The target is a DUF736 domain-containing protein from unclassified Micavibrio, possibly a single domain of it.

Target sequence: MSIIANMKKQENGSFEGKLKTATLNLHLKLQPIGDAEANDNKPDFRAKIGSFEAGAGWNKISDNQNPYISVQIDAPEFPNPIYANLVQKDDQYILIWSRQN

Starting nanobody, numbered sequentially along the chain: QVQLVESGGGLVQAGGSLRLSCAASGSISSIELMGWYRQAPGKQRELVATINRRGELKYADSVKGRFTISRDNAKNTVYLQMNSLKPEDTAVYYCRHVILLRGVLEEYWGQGTQVTVSS

Co-folded model of the target and the binder:
Amino acid sequence: MSIIANMKKQENGSFEGKLKTATLNLHLKLQPIGDAEANDNKPDFRAKIGSFEAGAGWNKISDNQNPYISVQIDAPEFPNPIYANLVQKDDQYILIWSRQN
Amino acid sequence: QVQLVESGGGLVQAGGSLRLSCAASGSISSIELMGWYRQAPGKQRELVATINRRGELKYADSVKGRFTISRDNAKNTVYLQMNSLKPEDTAVYYCRHVILLRGVLEEYWGQGTQVTVSS
């Protein structure tokens, strides 16, 4: 598992930060869709890279009862979709990538 | 903007009972998880009991059969009924909620209430 972004939570509930990997250095935003009702199948966030709609996020609660955001992003340039979890650590939010298999 | 206020702690003899309450106030769209944690002197904070929005329960092994979590959704209040109390249950008990606010799940904690069980 690798940290691929440090994200800052904004007052409107969005998250912003730089997605940094071996080859990527991109501005990532997670924007709330604004639906107050929980629905496991519908995304809770739009994921954007710049102005590009790159994917989605879902509010989840871990087995340890901690909230996190499950993030999936993809783009034509990506060899595979990126799956990562946004978790709070102290006052910071970190996006943690793991290989999907 | 969300506040959690615990009540119901105190001193009780071993074998006795206490009921803790935790009321949530403020702008709340939905509460996805309600629960109780505790921290004894010199120990790490541990989960005691949780109830999620669907009513699914989780208890620490050390309290199963003795403690019961329940809720009143109309009052945004969670309860912990603690029966057959033991000196080992002595701790500060914290209310914790995971609340959907502005599209984000966030955790909120109360200030804690002391429970002391004497032998």

All structures and effects described here are computational predictions, and none has been tested by experiment.

When Val104Leu and Glu106Ala are modeled in CDR3 in the first trial, the complex is about as stable as before. Of target Lys9, Gly13, Phe15 and Phe45, which all meet the valine, the leucine keeps only Lys9 and Phe15. Alanine gives up the glutamate's salt bridge to target Lys9, while binder Val98 gains contact with target Ile61. The parent sequence, meaning the best design so far, is unchanged.

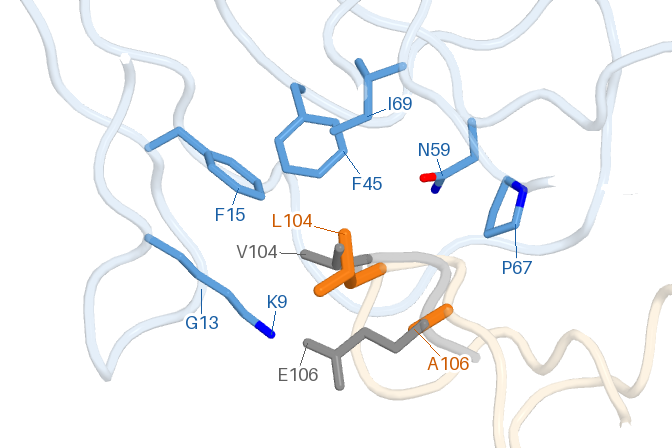
Val104Leu and Glu106Ala near target Lys9, Phe15 and Phe45, with old side chains gray, new ones orange and target residues blue. In every panel, a dashed line is a polar contact in that particular model; the description keeps to bonds found in a majority of the models.

Once Leu33Tyr in CDR1 and Lys58Arg in CDR2 are introduced, the nanobody becomes a weaker predicted binder. In the parent sequence, Leu33 rests against target Ile61 and Gln65, and Lys58 touches target Gln65 and hydrogen-bonds to the backbone of Asp63. Either larger side chain might crowd this area, but the variant cannot be placed reliably, and both replacements are dropped.

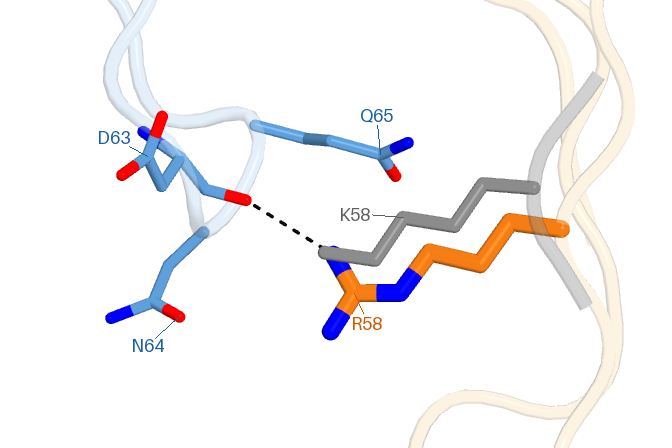
Lys58Arg beside target Asp63, Asn64 and Gln65.

Following Arg53Lys in CDR2, predicted binding is essentially unchanged. Both side chains are positively charged and neither makes a lasting contact with the target in this background, which fits the neutral result. The arginine stays.

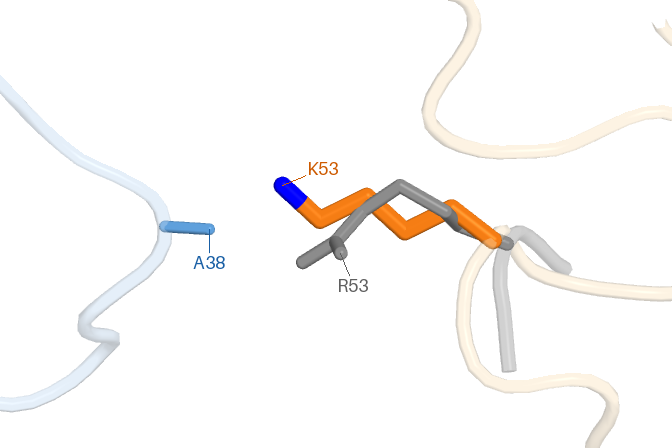
Arg53Lys near target Ala38.

Once Glu32Val in CDR1 and Lys58Ser are made, the binder is expected to grip the target more loosely than the parent sequence does. Glu32 only grazes target Ala38 and Ile61, whereas serine is probably too short to reproduce the lysine's bond to the backbone of target Asp63. No dependable binding geometry emerges to distinguish the two effects, and neither replacement is kept.

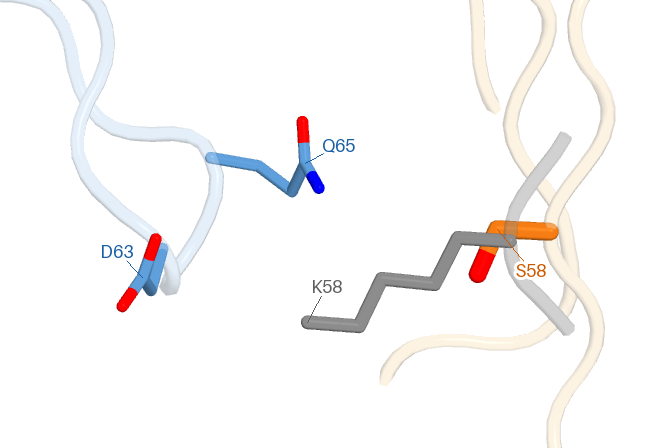
Lys58Ser with target Asp63 and Gln65.

When Glu32Asn and the CDR3 replacement Val98Ile are modeled, the complex is stabilized. Asn32 brushes target Ala38 and Ile61 just as the glutamate does, but without the negative charge. Val98 touches target Pro67, and the longer isoleucine also reaches Ile61, while binder Leu105 loses its contact with Pro67. Fuller coverage of this nonpolar patch is a plausible cause, although the trial does not separate the replacements. Both enter the parent sequence.

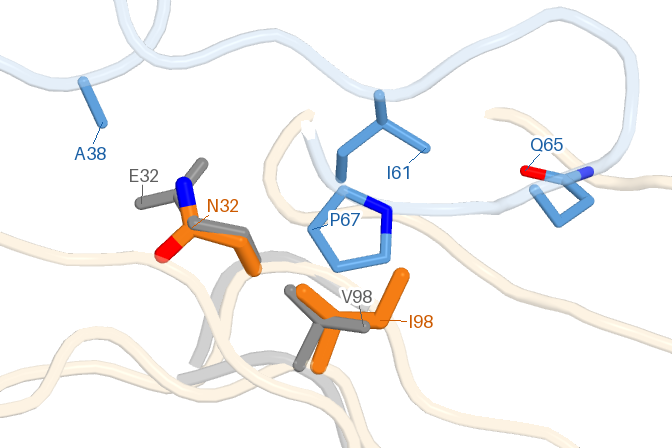
Val98Ile and Glu32Asn with target Ala38, Ile61, Gln65 and Pro67.

Once Arg53Val and the CDR3 replacement Leu105Lys are introduced, the nanobody is predicted to be a much weaker binder. In the current parent sequence, Arg53 lies against target Ala38, and Leu105 against target Asn59 and Ile61. A charged group may be poorly suited to the surface of Ile61, and valine shortens and neutralizes position 53. The variant's placement is too uncertain to show which matters, and it is discarded.

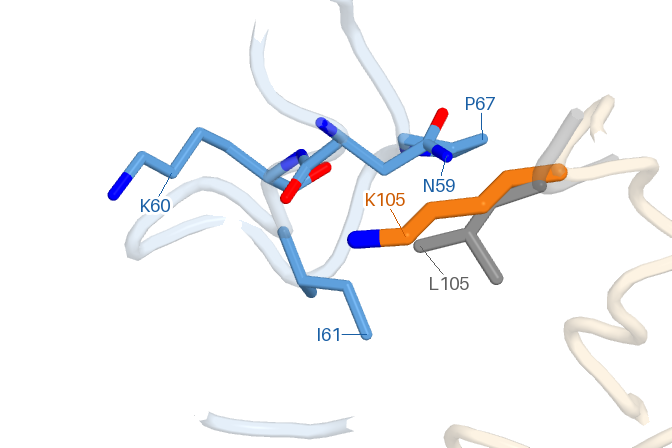
Leu105Lys, laid onto the earlier design's pose, with target Asn59, Lys60, Ile61 and Pro67.

Following Leu105Tyr alone, the complex shows severely impaired predicted binding. The tyrosine keeps the leucine's contacts with target Asn59 and Ile61 and adds Lys60 and Pro67, and binder Arg53 gains a salt bridge to target Asp40. These additions do not explain the loss. The site may simply suit a compact nonpolar side chain better than a bulky ring with a polar tip. Leucine is retained.

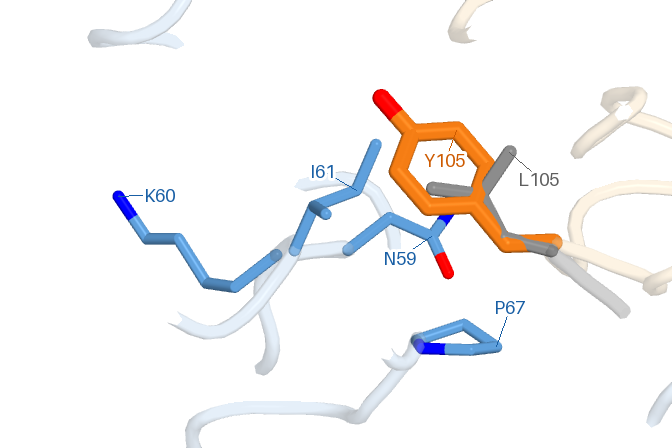
Leu105Tyr against target Asn59, Lys60, Ile61 and Pro67.

Once Gly103His is made in CDR3, the binder is expected to hold the target about as tightly as the parent sequence does. The glycine's backbone hydrogen bond to target Asn59 survives. The histidine also hydrogen-bonds to target Asp44 and to the backbone of Ile33 and Ala36, and touches Ala38. However, binder Val104 exchanges target Phe15 for Pro32, and binder Leu105 exchanges target Ile61 for Pro67. These shifts may cancel the benefit of the new bonds, and glycine stays.

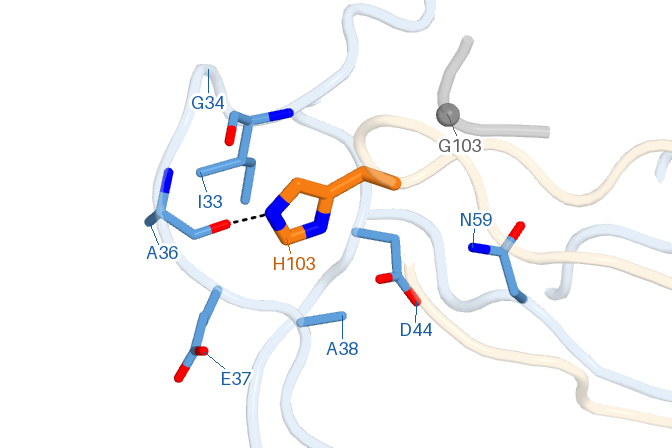
Gly103His among target Ile33, Ala36, Ala38, Asp44 and Asn59.

When Arg96Glu and Gly103Ser are modeled in CDR3, the complex is strongly destabilized, and both are dropped. Arg96 hydrogen-bonds to target Asn66 and the backbone of Gln65, and glutamate, being shorter and oppositely charged, cannot donate such bonds. That is a likely cause, but the variant has no trustworthy binding geometry, and the serine may also disturb the backbone bond from binder position 103 to target Asn59.

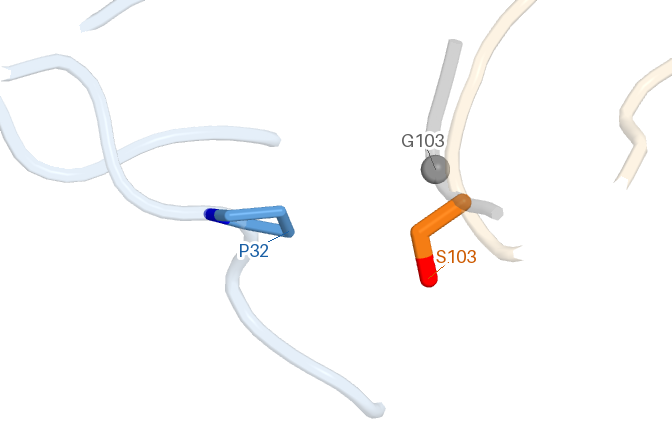
Gly103Ser, laid onto the earlier design's pose, near target Pro32.

Once Arg53Lys is introduced again, now alongside Asn32 and Ile98, the nanobody becomes a tighter predicted binder. The arginine rests on target Ala38, whereas the lysine only skims Glu37 and Ala38, and binder Ile98 gains contact with target Asn66. These small shifts offer no clear explanation. Since the same replacement is neutral in the starting design, its value seems to depend on background. Lys53 joins the parent sequence.

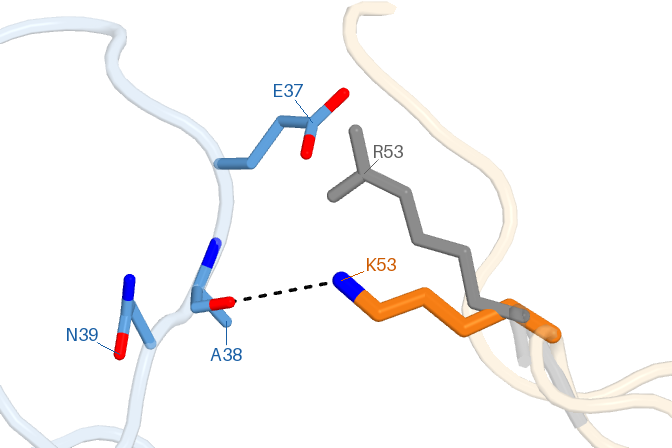
Arg53Lys near target Glu37, Ala38 and Asn39.

Following Val104Pro, the complex shows improved predicted binding. In the parent sequence the valine contacts Gly13, Phe15 and Phe45 on the target's strands. Proline keeps these and also meets Lys9, while binder Arg102 settles against Asn12 in a target loop. The compact ring suits an aromatic surface, and its restricted backbone may help hold CDR3 in the bound shape. Pro104 is carried forward.

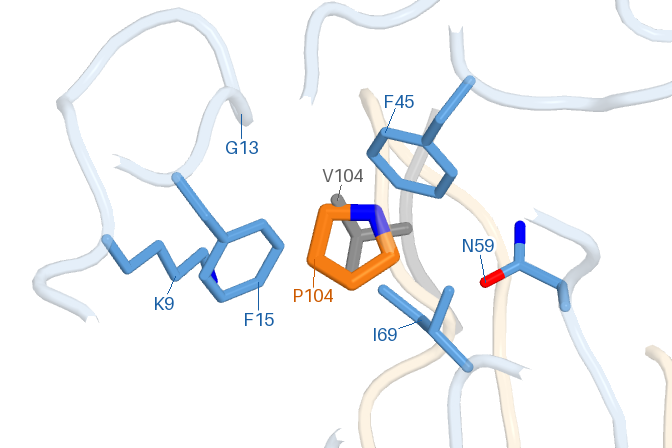
Val104Pro with target Lys9, Gly13, Phe15 and Phe45.

Once Thr50Tyr in CDR2 and Pro104Trp are made, the binder is expected to grip the target far more loosely than the parent sequence does. Thr50 hydrogen-bonds to target Gln65, and Pro104 sits against target Lys9, Gly13, Phe15 and Phe45. Large aromatic groups could overfill either site, but no reliable arrangement of the complex is found to confirm this. Neither replacement is kept.

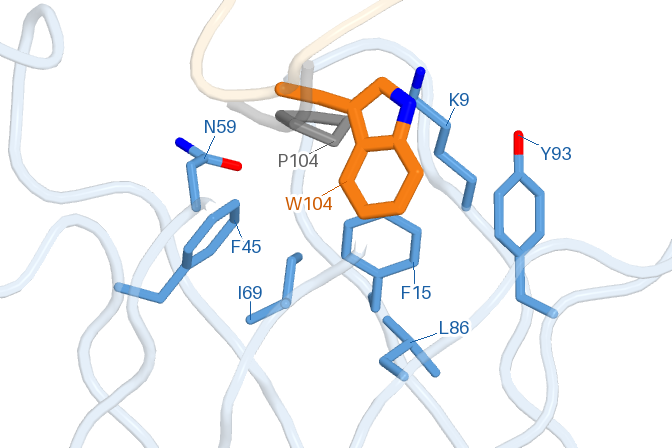
Pro104Trp near target Lys9, Phe15, Phe45 and Ile69.

When Asn52Asp in CDR2 and Leu101Ile in CDR3 are modeled, the complex gains stability. Neither position touches the target consistently before or after, so direct contacts do not account for the gain. The added negative charge or the altered branching might influence loop shape, but neither can be credited alone. Both enter the parent sequence.

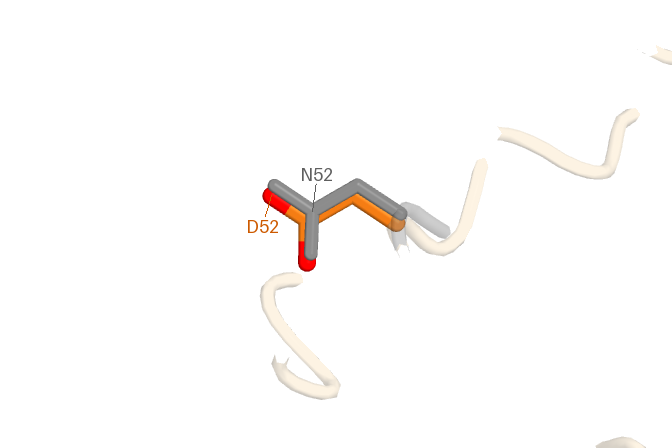
Asn52Asp, with no target residue close enough to be drawn.

Once Gly103Tyr and Glu106Gln are introduced, the nanobody becomes a far weaker predicted binder. Glutamine cannot form the glutamate's salt bridge to target Lys9, and tyrosine adds bulk where the binder's backbone bonds to target Asn59. The earlier variant containing Glu106Ala fares about as well as its parent without that bridge, which casts some suspicion on the tyrosine. The background differs, however, and this variant cannot be positioned with confidence. It is discarded.

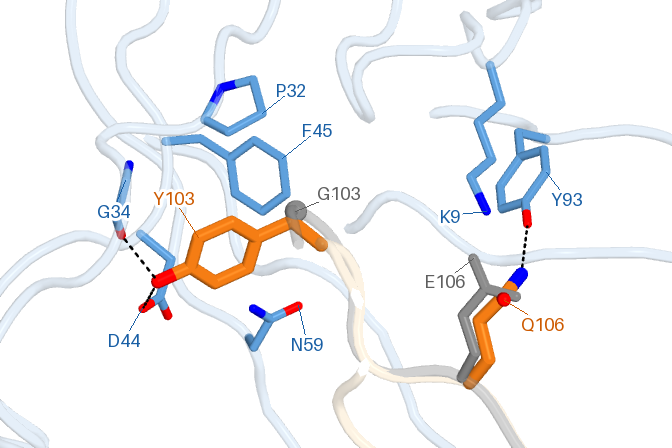
Gly103Tyr and Glu106Gln with target Lys9, Pro32, Asp44, Phe45 and Asn59.

Following Gly103Asp alone, predicted binding is severely impaired. No dependable geometry shows whether the backbone bond to target Asn59 persists. Histidine is tolerated here in an earlier background, so size alone is an unlikely explanation. A carboxylate may instead be repelled by target Asp44, the histidine's hydrogen-bond partner, or fit badly next to Pro104. Glycine is retained.

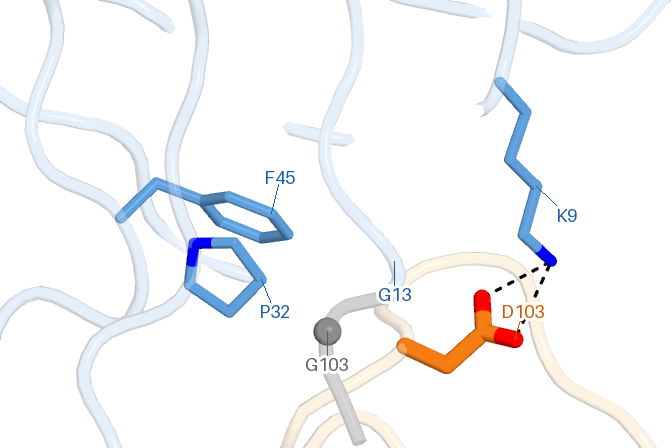
Gly103Asp near target Lys9, Gly13, Pro32 and Phe45.

Once Arg102Phe and Pro104Ser are made in CDR3, the binder is expected to hold the target much more loosely than the parent sequence does. Phe102 loses the arginine's contact with target Asn12 and only grazes Gly13 and Pro32. Ser104 hydrogen-bonds to target Lys9 and still touches Phe15, but gives up Gly13 and Phe45. Binder Leu105 gains target Pro67 but loses a backbone hydrogen bond to Asn59. Together the replacements appear to loosen the loop's fit, and both are dropped.

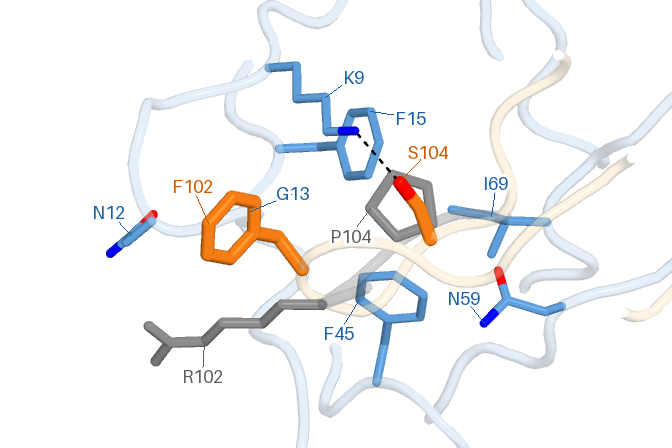
Pro104Ser and Arg102Phe with target Lys9, Asn12, Gly13, Phe15 and Phe45.

When Pro104Val is modeled, restoring the starting residue, the complex is strongly destabilized. Valine reaches the same target residues as proline (Lys9, Gly13, Phe15 and Phe45), but binder Arg102 loses its contact with target Asn12. That contact comes and goes with the proline, suggesting that the ring acts by shaping the loop more than by covering extra surface. Proline stays.

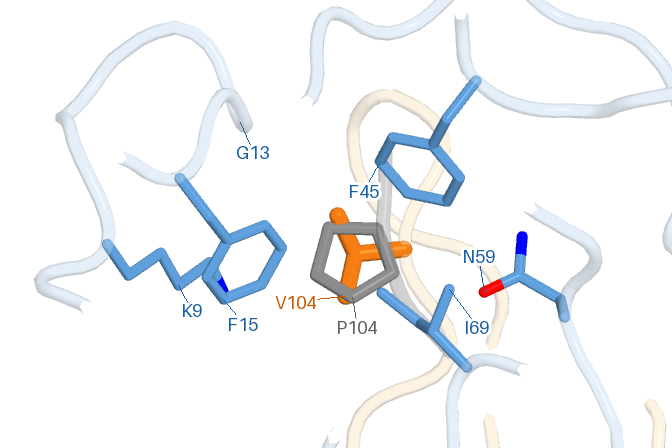
Pro104Val with target Lys9, Gly13, Phe15 and Phe45.

The best design overall carries Glu32Asn, Asn52Asp, Arg53Lys, Val98Ile, Leu101Ile and Val104Pro. It has a confidently modeled interface and is predicted to bind far better than the starting nanobody.

Final sequence: QVQLVESGGGLVQAGGSLRLSCAASGSISSINLMGWYRQAPGKQRELVATIDKRGELKYADSVKGRFTISRDNAKNTVYLQMNSLKPEDTAVYYCRHIILIRGPLEEYWGQGTQVTVSS

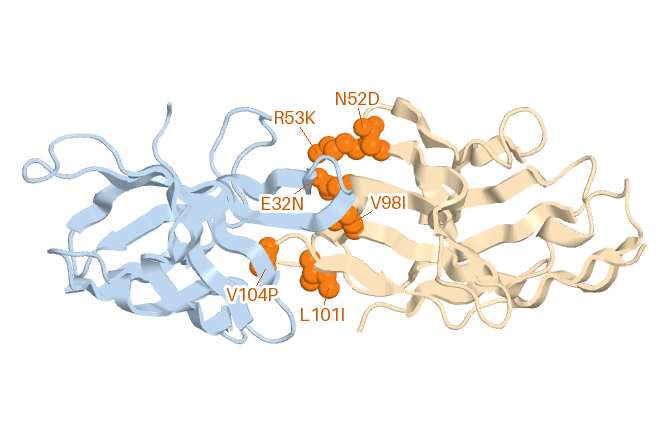
The whole final complex, with the target pale blue, the binder pale orange and side chains that differ from the start as orange spheres.

Against this target, the predictions favor an interface carried mainly by CDR3, with compact nonpolar side chains on the target's strands. Binder Pro104 covers target Lys9, Gly13, Phe15 and Phe45, Leu105 meets target Asn59 and Ile61, and Ile98 spans target Ile61 and Pro67. The backbone of binder Gly103 and Leu105 hydrogen-bonds to target Asn59. Around this core, binder Arg96 donates hydrogen bonds to target Gln65 and Asn66, binder Thr50 and Leu33 engage Gln65, and binder Arg102 touches target Asn12. Binder Glu106 pairs with target Lys9, although this bridge is not shown to be essential.

The clearest things to avoid in the binder are aspartate at 103, tyrosine at 105 and a return to valine at 104. Large aromatics at 33, 50, 103 or 104, glutamate at 96, serine at 104 and lysine at 105 are suspect, but appear only in paired replacements. Overall, the predictions favor preserving the shape of CDR3 and its backbone bonds over adding contacts with larger side chains.